# Engineering an antibody Fv against MerD

Target, the HTH-type transcriptional regulator MerD: MNAYTVSRLALDAGVSVHIVRDYLLRGLLRPVACTTGGYGLFDDAALQRLCFVRAAFEAGIGLGALARLCRALDAANCDETAAQLAVLRQFVERRREALANLEVQLAAMPTAPAQHAESLP

Starting Fv: VH: EVQLQQSGPGLVKPSQTLSLTCAISGDSVSTTRAFWNWIRQSPSRGLEWLGRTDYRSKWLNDYAVSVKSRITINPDTSKNQFSLQLNSVTPEDTAVYYCAREGGDSDDPAYYWALTVWGQGTMVTVSS VL: QAVVTQPASVSGSPGQSITISCTGTSSDVLENNFVSWYQQHPGKAPKLIIYEDSKRPSGISYRFSGSKSGNTASLTISGLQAEDEANYYCSSFNEKPSFGGGTKVTVL

The site was largely helical. The heavy chain faced MerD His18 to Arg26, surrounding that arginine with aromatic side chains and pairing it with heavy Glu102. The light chain lay across MerD Phe57 to Arg71, a stretch rich in glycine and alanine, and reached MerD Phe91, Arg94 and Arg95.

Numbering is sequential along each chain. Antibody residues are marked heavy or light, and unmarked residues belong to MerD. All structures were computed, and every verdict on binding came from a predicted interface score rather than a measurement. Each mutant was compared with the parent sequence, meaning the best design up to that point.

## 1. Heavy Leu60Arg

With heavy Leu60Arg in CDR-H2, the modelled interface improved. Leucine and arginine both rested against MerD His18, so the contacts did not explain the gain. Arginine's long stem can preserve packing while its charged tip suits solvent, which may have helped. This mutant became the parent sequence.

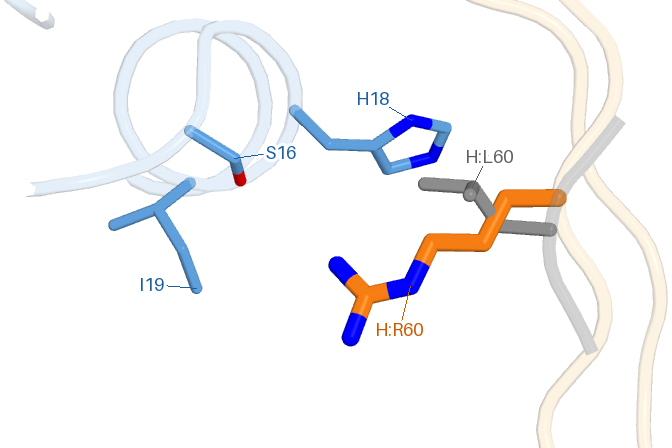
Heavy Leu60Arg beside MerD Ser16, His18 and Ile19, with the old side chain gray, the new one orange and target residues blue. The close-ups each come from a single predicted structure, whose polar contacts are dashed; the text goes by what most predictions agree on, which may be fewer bonds.

## 2. Heavy Ala110Trp

The CDR-H3 replacement heavy Ala110Trp left the ranking about the same. Alanine had only grazed MerD Arg71, and the much larger tryptophan found no lasting partner. Heavy Tyr111 gained packing against Leu25 and Arg26 while heavy Pro109 and Tyr112 gave some up, suggesting that the loop merely redistributed its contacts. The parent sequence was retained.

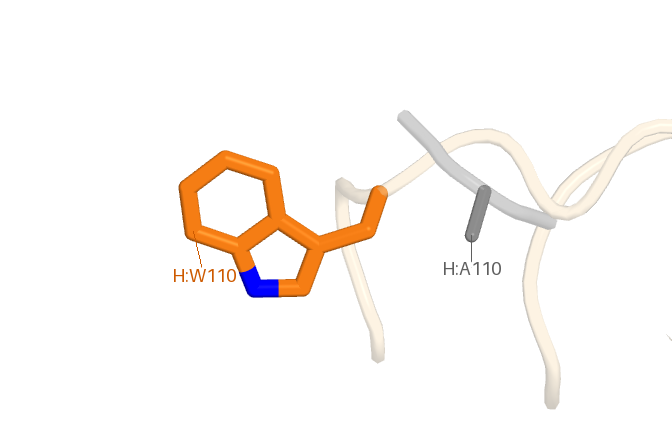
Heavy Ala110Trp, with the old binder superimposed on the new pose and no MerD residue near enough to draw.

## 3. Light Phe93Trp

The mutant carrying light Phe93Trp in CDR-L3 was predicted to bind worse. Phenylalanine had brushed MerD Arg26, whereas tryptophan made no consistent target contact. Packing was also lost between heavy Tyr112 and Arg26, and between light Glu95 and Phe57. The larger ring may have disturbed its neighbours, and it was not kept.

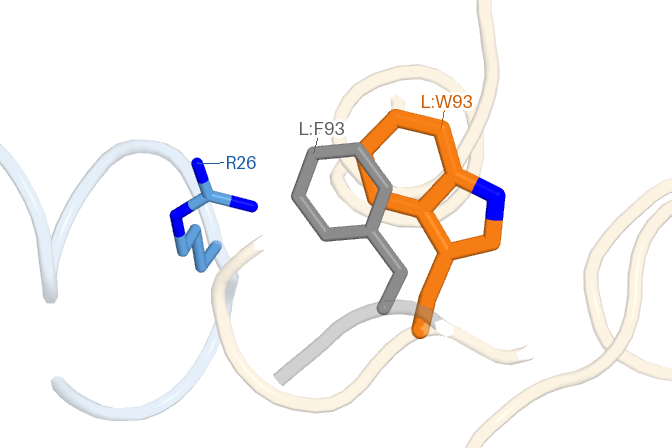
Light Phe93Trp near MerD Arg26.

## 4. Heavy Arg33Lys, light Phe93Tyr and light Asn94Asp

Together, heavy Arg33Lys, light Phe93Tyr and light Asn94Asp made little difference by the score. The first two positions stayed in marginal contact with MerD Leu25 and Arg26, respectively. Light Asp94 lacked asparagine's hydrogen bond to the Leu63 backbone, so that bond appeared dispensable, at least in this combination. None of the replacements was adopted.

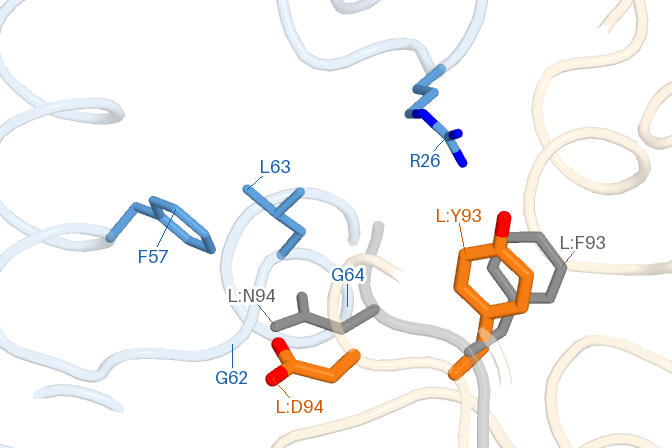
Light Asn94Asp and Phe93Tyr with MerD Arg26, Phe57 and Gly62 to Gly64.

## 5. Light Glu95Lys

Reversing a CDR-L3 charge with light Glu95Lys made the modelled interface deteriorate sharply. Glutamate had lain against MerD Phe57 and Leu63, but the mutant could not be placed reliably, leaving its contacts unknown. Repulsion between lysine and this arginine-rich site was one plausible cause. The glutamate stayed.

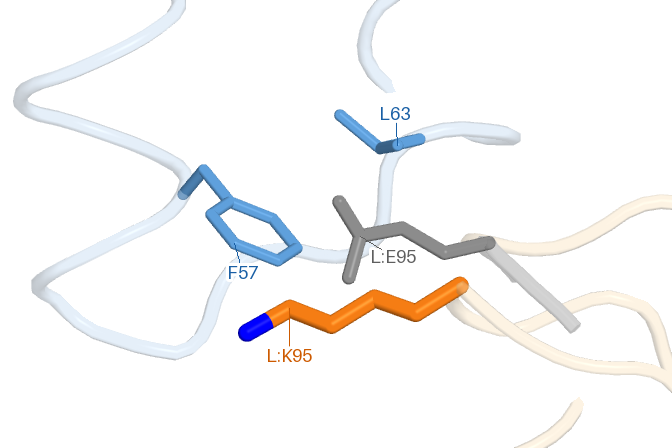
Light Glu95Lys, superimposed on the pose of the parent sequence, beside MerD Phe57 and Leu63.

## 6. Heavy Pro109Val

Heavy Pro109Val in CDR-H3 ranked lower and was discarded. Proline had fitted against MerD Arg26 and Gly27, while valine engaged neither, and light Glu95 lost its packing against Leu63. A new hydrogen bond from heavy Arg60 to His18 evidently did not compensate. Valine branches close to the backbone and may have suited this loop poorly.

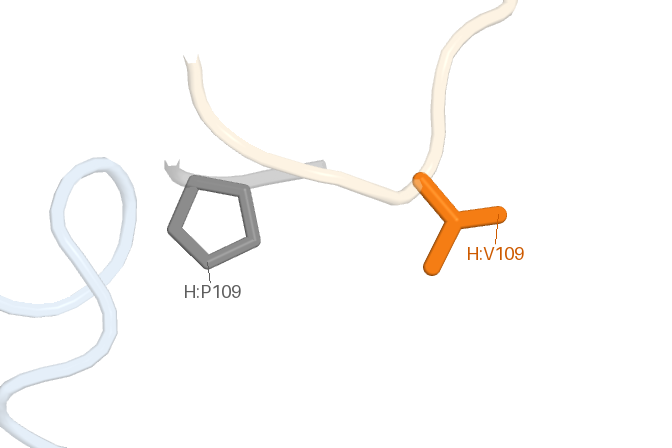
Heavy Pro109Val, with the old binder overlaid on the new pose and no MerD residue close enough to show.

## 7. Heavy Pro109Ala, light Asp28Asn and light Glu95Asp

The mutant combining heavy Pro109Ala, light Asp28Asn and light Glu95Asp ranked about level with the parent sequence. Heavy Ala109 made no stable target contact, and light Asn28, being neutral, gave up the salt bridges to MerD Arg94 and Arg95. Light Asp95 formed a salt bridge with Arg26 as heavy Glu102 lost its own. Gains and losses may have cancelled, and the set was not carried forward.

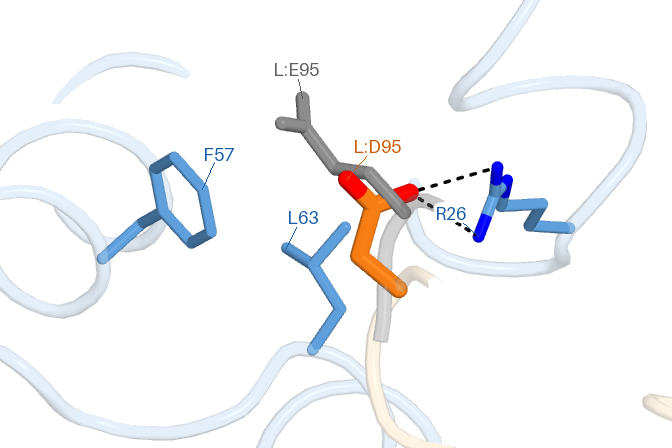
Light Glu95Asp with MerD Arg26, Phe57 and Leu63.

## 8. Light Phe34Leu

With light Phe34Leu in CDR-L1, the Fv was predicted to bind more weakly. The phenyl ring had covered MerD Gly64, Ala67 and Arg68, whereas leucine no longer reached Ala67. Small residues leave a shallow patch on a helix, which a flat ring probably covered better. Although heavy Trp113 picked up the Ala67 contact, the mutant was dropped.

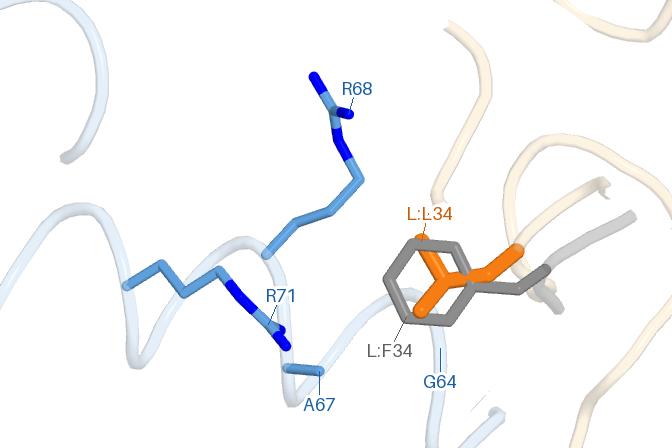
Light Phe34Leu against MerD Gly64, Ala67, Arg68 and Arg71.

## 9. Light Phe34Gln

Light Phe34Gln proved inferior by the score. Glutamine touched MerD Gly64 and hydrogen-bonded to its backbone, but surrendered the packing against Ala67 and Arg68. A polar bond, which must compete with water, was apparently a poor exchange for the ring's broad surface. Phenylalanine remained.

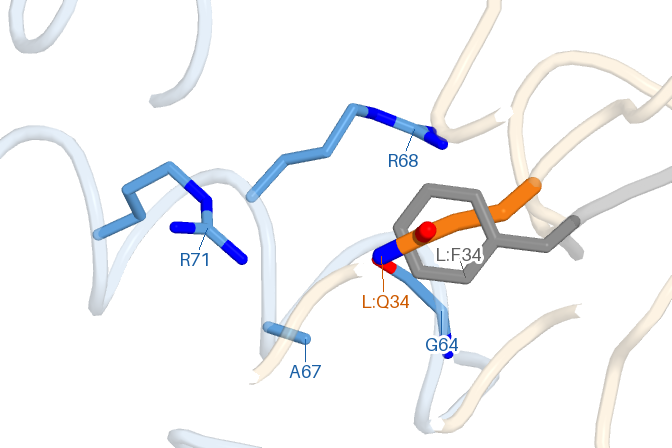
Light Phe34Gln facing MerD Gly64, Ala67, Arg68 and Arg71.

## 10. Light Asn32Thr

The CDR-L1 mutant light Asn32Thr was predicted to bind more tightly and became the parent sequence. Threonine lost asparagine's hydrogen bond to the MerD Gly60 backbone but kept those to Gly62 and Ala65, along with packing against Ile61, Gly62 and Phe91. It added packing against Ala65 and a backbone-to-backbone bond with Gly64.

Glycines leave the main chain accessible, and the compact threonine probably let the loop settle closer to it. This seemed to outweigh losses elsewhere, including the salt bridge from light Asp28 to MerD Arg94.

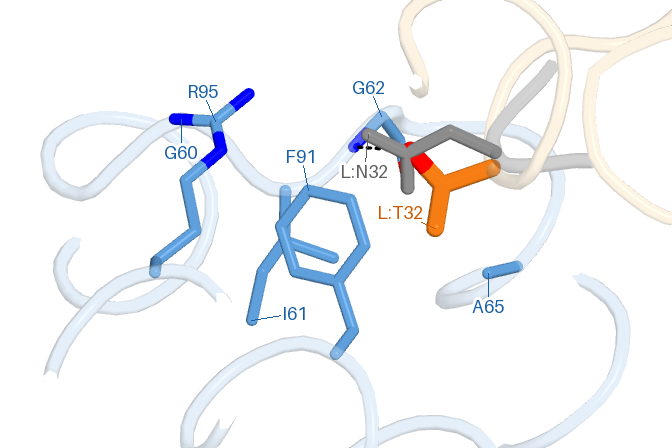
Light Asn32Thr among MerD Gly60, Ile61, Gly62, Ala65, Phe91 and Arg95.

## 11. Light Asp28Glu

Predicted binding was essentially unchanged by light Asp28Glu in CDR-L1. The longer acid still leaned on MerD Phe91 but lost the salt bridge to MerD Arg95. Elsewhere, heavy Arg56 paired with Asp22, perhaps offsetting that loss. The parent sequence kept its aspartate.

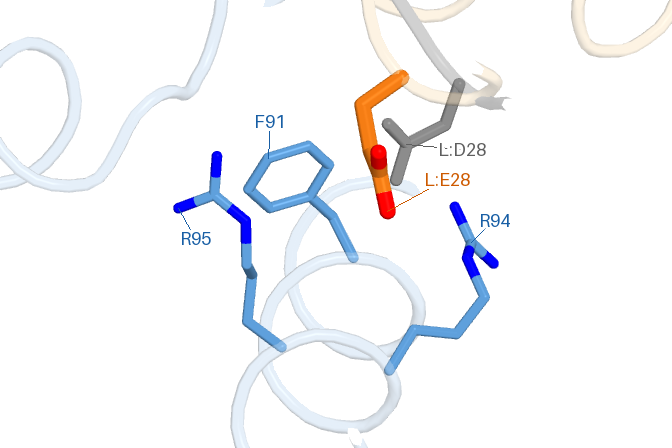
Light Asp28Glu beside MerD Phe91, Arg94 and Arg95.

## 12. Light Phe34Val

Light Phe34Val ranked far lower and was rejected. Valine reached only MerD Gly64, leaving the ring's contacts with Ala67 and Arg68 unmade. Light Thr32 also lost its packing against Gly62 and its backbone bond with Gly64. The ring therefore seemed both to cover the helix and to help seat the neighbouring loop residues.

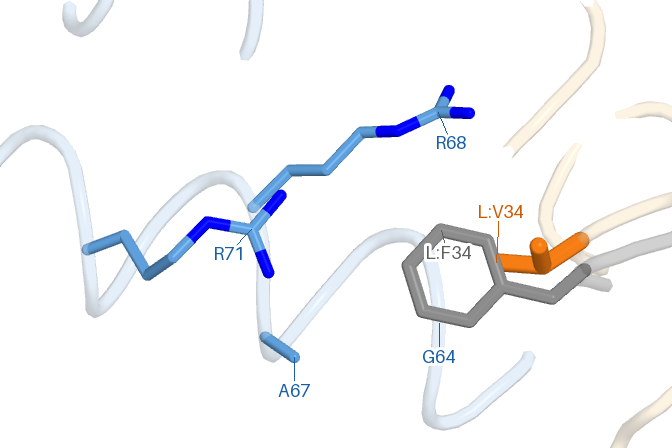
Light Phe34Val with MerD Gly64, Ala67, Arg68 and Arg71.

## 13. Heavy Arg56Gln, light Phe34Thr and light Asn94Thr

When heavy Arg56Gln, light Phe34Thr and light Asn94Thr were combined, the modelled interface deteriorated greatly. Heavy Gln56 kept contact with MerD His18 but not Arg21, and light Thr94 lacked the bond to the Leu63 backbone. Light Thr34 touched only Gly64, and light Thr32 suffered the same losses as in mutant 12. That resemblance implicated the missing ring, although the replacements could not be separated. All were discarded.

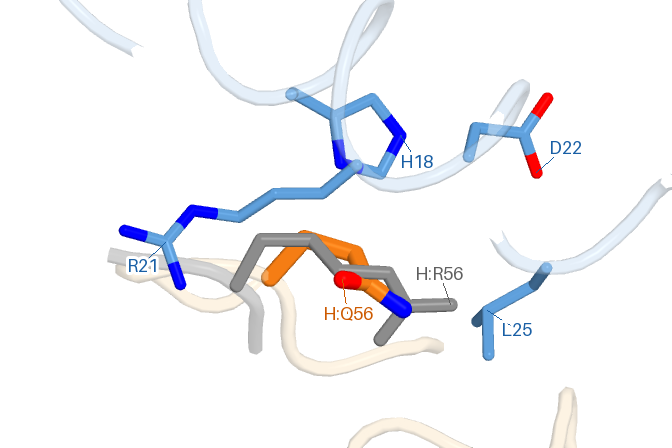
Heavy Arg56Gln near MerD His18, Arg21, Asp22 and Leu25.

## 14. Heavy Asp54Ser

Heavy Asp54Ser in CDR-H2 was predicted to bind about as well as the parent sequence. Serine preserved the hydrogen bond to MerD His18, though not the packing, and heavy Arg56 gained a salt bridge with Asp22. A small polar group seemed sufficient in this pose, but the replacement was not taken up.

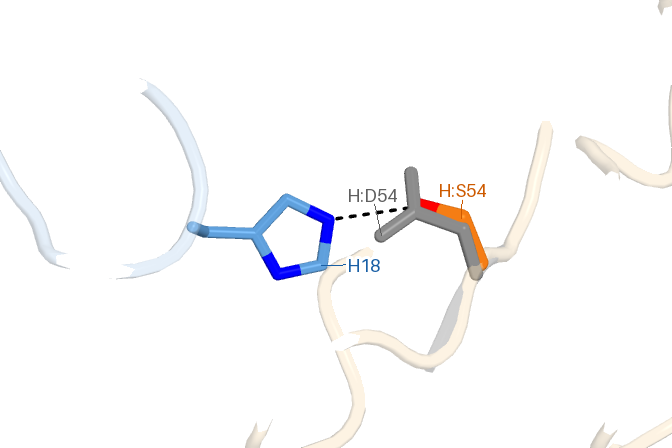
Heavy Asp54Ser next to MerD His18.

## 15. Heavy Arg56Leu, light Asp53Gln and light Asn94Leu

The combination of heavy Arg56Leu, light Asp53Gln and light Asn94Leu was far inferior by the score. In the parent sequence, heavy Arg56 had lain against MerD His18 and Arg21, light Asp53 in CDR-L2 had paired with Arg68, and light Asn94 had bonded to the Leu63 backbone. Removing the salt bridge and hydrogen bond together may have been costly, but without a dependable model of the complex no cause could be assigned. The parent sequence stood.

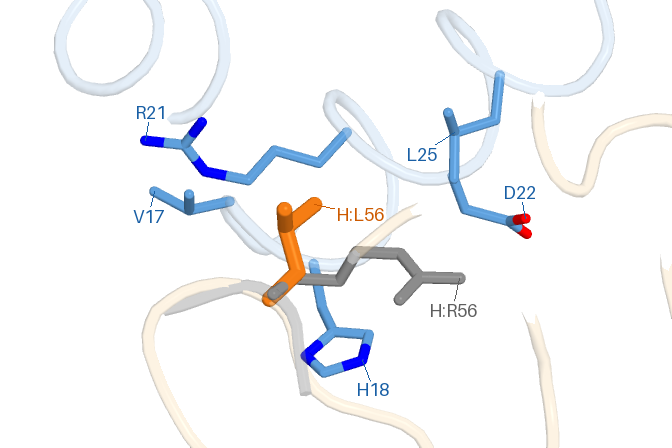
Heavy Arg56Leu, overlaid on the pose of the parent sequence, with MerD Val17, His18, Arg21, Asp22 and Leu25.

## 16. Heavy Arg56Phe, Ser106Thr and Pro109Ser

The mutant with heavy Arg56Phe, Ser106Thr and Pro109Ser was predicted to bind better, and all three replacements were kept. Where arginine had met MerD His18 and Arg21, heavy Phe56 in CDR-H2 nestled against Val6, Val17, Arg21 and Tyr39, and its backbone hydrogen-bonded to His18. Heavy Thr32 and Phe35 also gained contacts with Arg21.

In CDR-H3, heavy position 106 still had no regular partner, and heavy Ser109 touched Arg26 but no longer Gly27. The phenyl ring, reaching a hydrophobic patch and replacing a positive charge beside Arg21, offered a plausible explanation, but no mutant tested it alone.

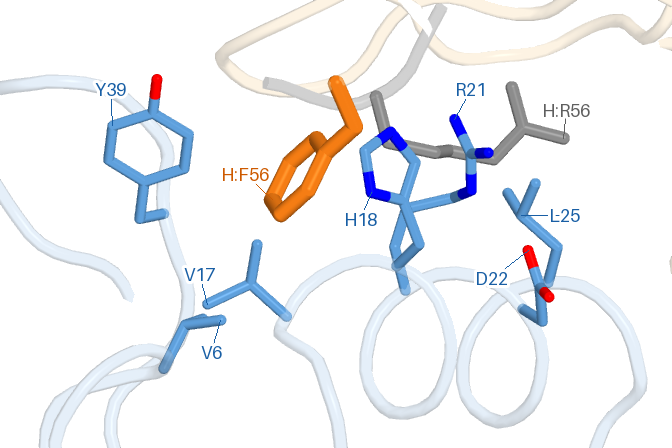
Heavy Arg56Phe with MerD Val6, Val17, His18, Arg21, Asp22, Leu25 and Tyr39.

## The final design and what MerD favors

Mutant 16 was the best design overall: VH: EVQLQQSGPGLVKPSQTLSLTCAISGDSVSTTRAFWNWIRQSPSRGLEWLGRTDYFSKWRNDYAVSVKSRITINPDTSKNQFSLQLNSVTPEDTAVYYCAREGGDTDDSAYYWALTVWGQGTMVTVSS VL: QAVVTQPASVSGSPGQSITISCTGTSSDVLETNFVSWYQQHPGKAPKLIIYEDSKRPSGISYRFSGSKSGNTASLTISGLQAEDEANYYCSSFNEKPSFGGGTKVTVL

It carried heavy Arg56Phe, Leu60Arg, Ser106Thr and Pro109Ser, together with light Asn32Thr. It ranked far higher than the starting Fv, and its interface was predicted with confidence.

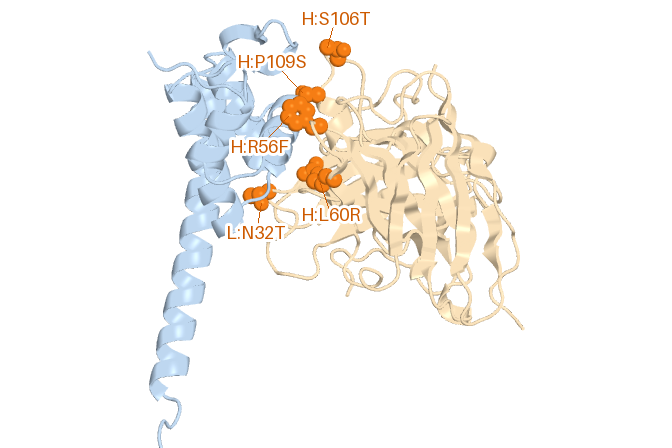
The final complex, with MerD pale blue, the Fv pale orange and side chains that differ from the start as orange spheres.

On the light chain, the predictions favor a close fit to MerD Gly62 to Arg68, with a compact threonine at light 32 and a phenyl ring at light 34. They also favor keeping an acid at light 95. Light Asp28, Glu31, Glu52 and Asp53 paired with MerD arginines in the final model, although the bridges from light 28 could be lost with little net effect.

On the heavy chain, they favor arginine at heavy 60, which ultimately paired with MerD Asp22. An aromatic residue at heavy 56, facing Val6, Val17 and Tyr39, was supported only in combination. Heavy Glu102, Tyr112 and Trp113 held Arg26 with an acid and aromatic rings, but were never varied.

The predictions argue against smaller side chains at light 34, especially short branched ones, and against lysine at light 95, tryptophan at light 93 and valine at heavy 109.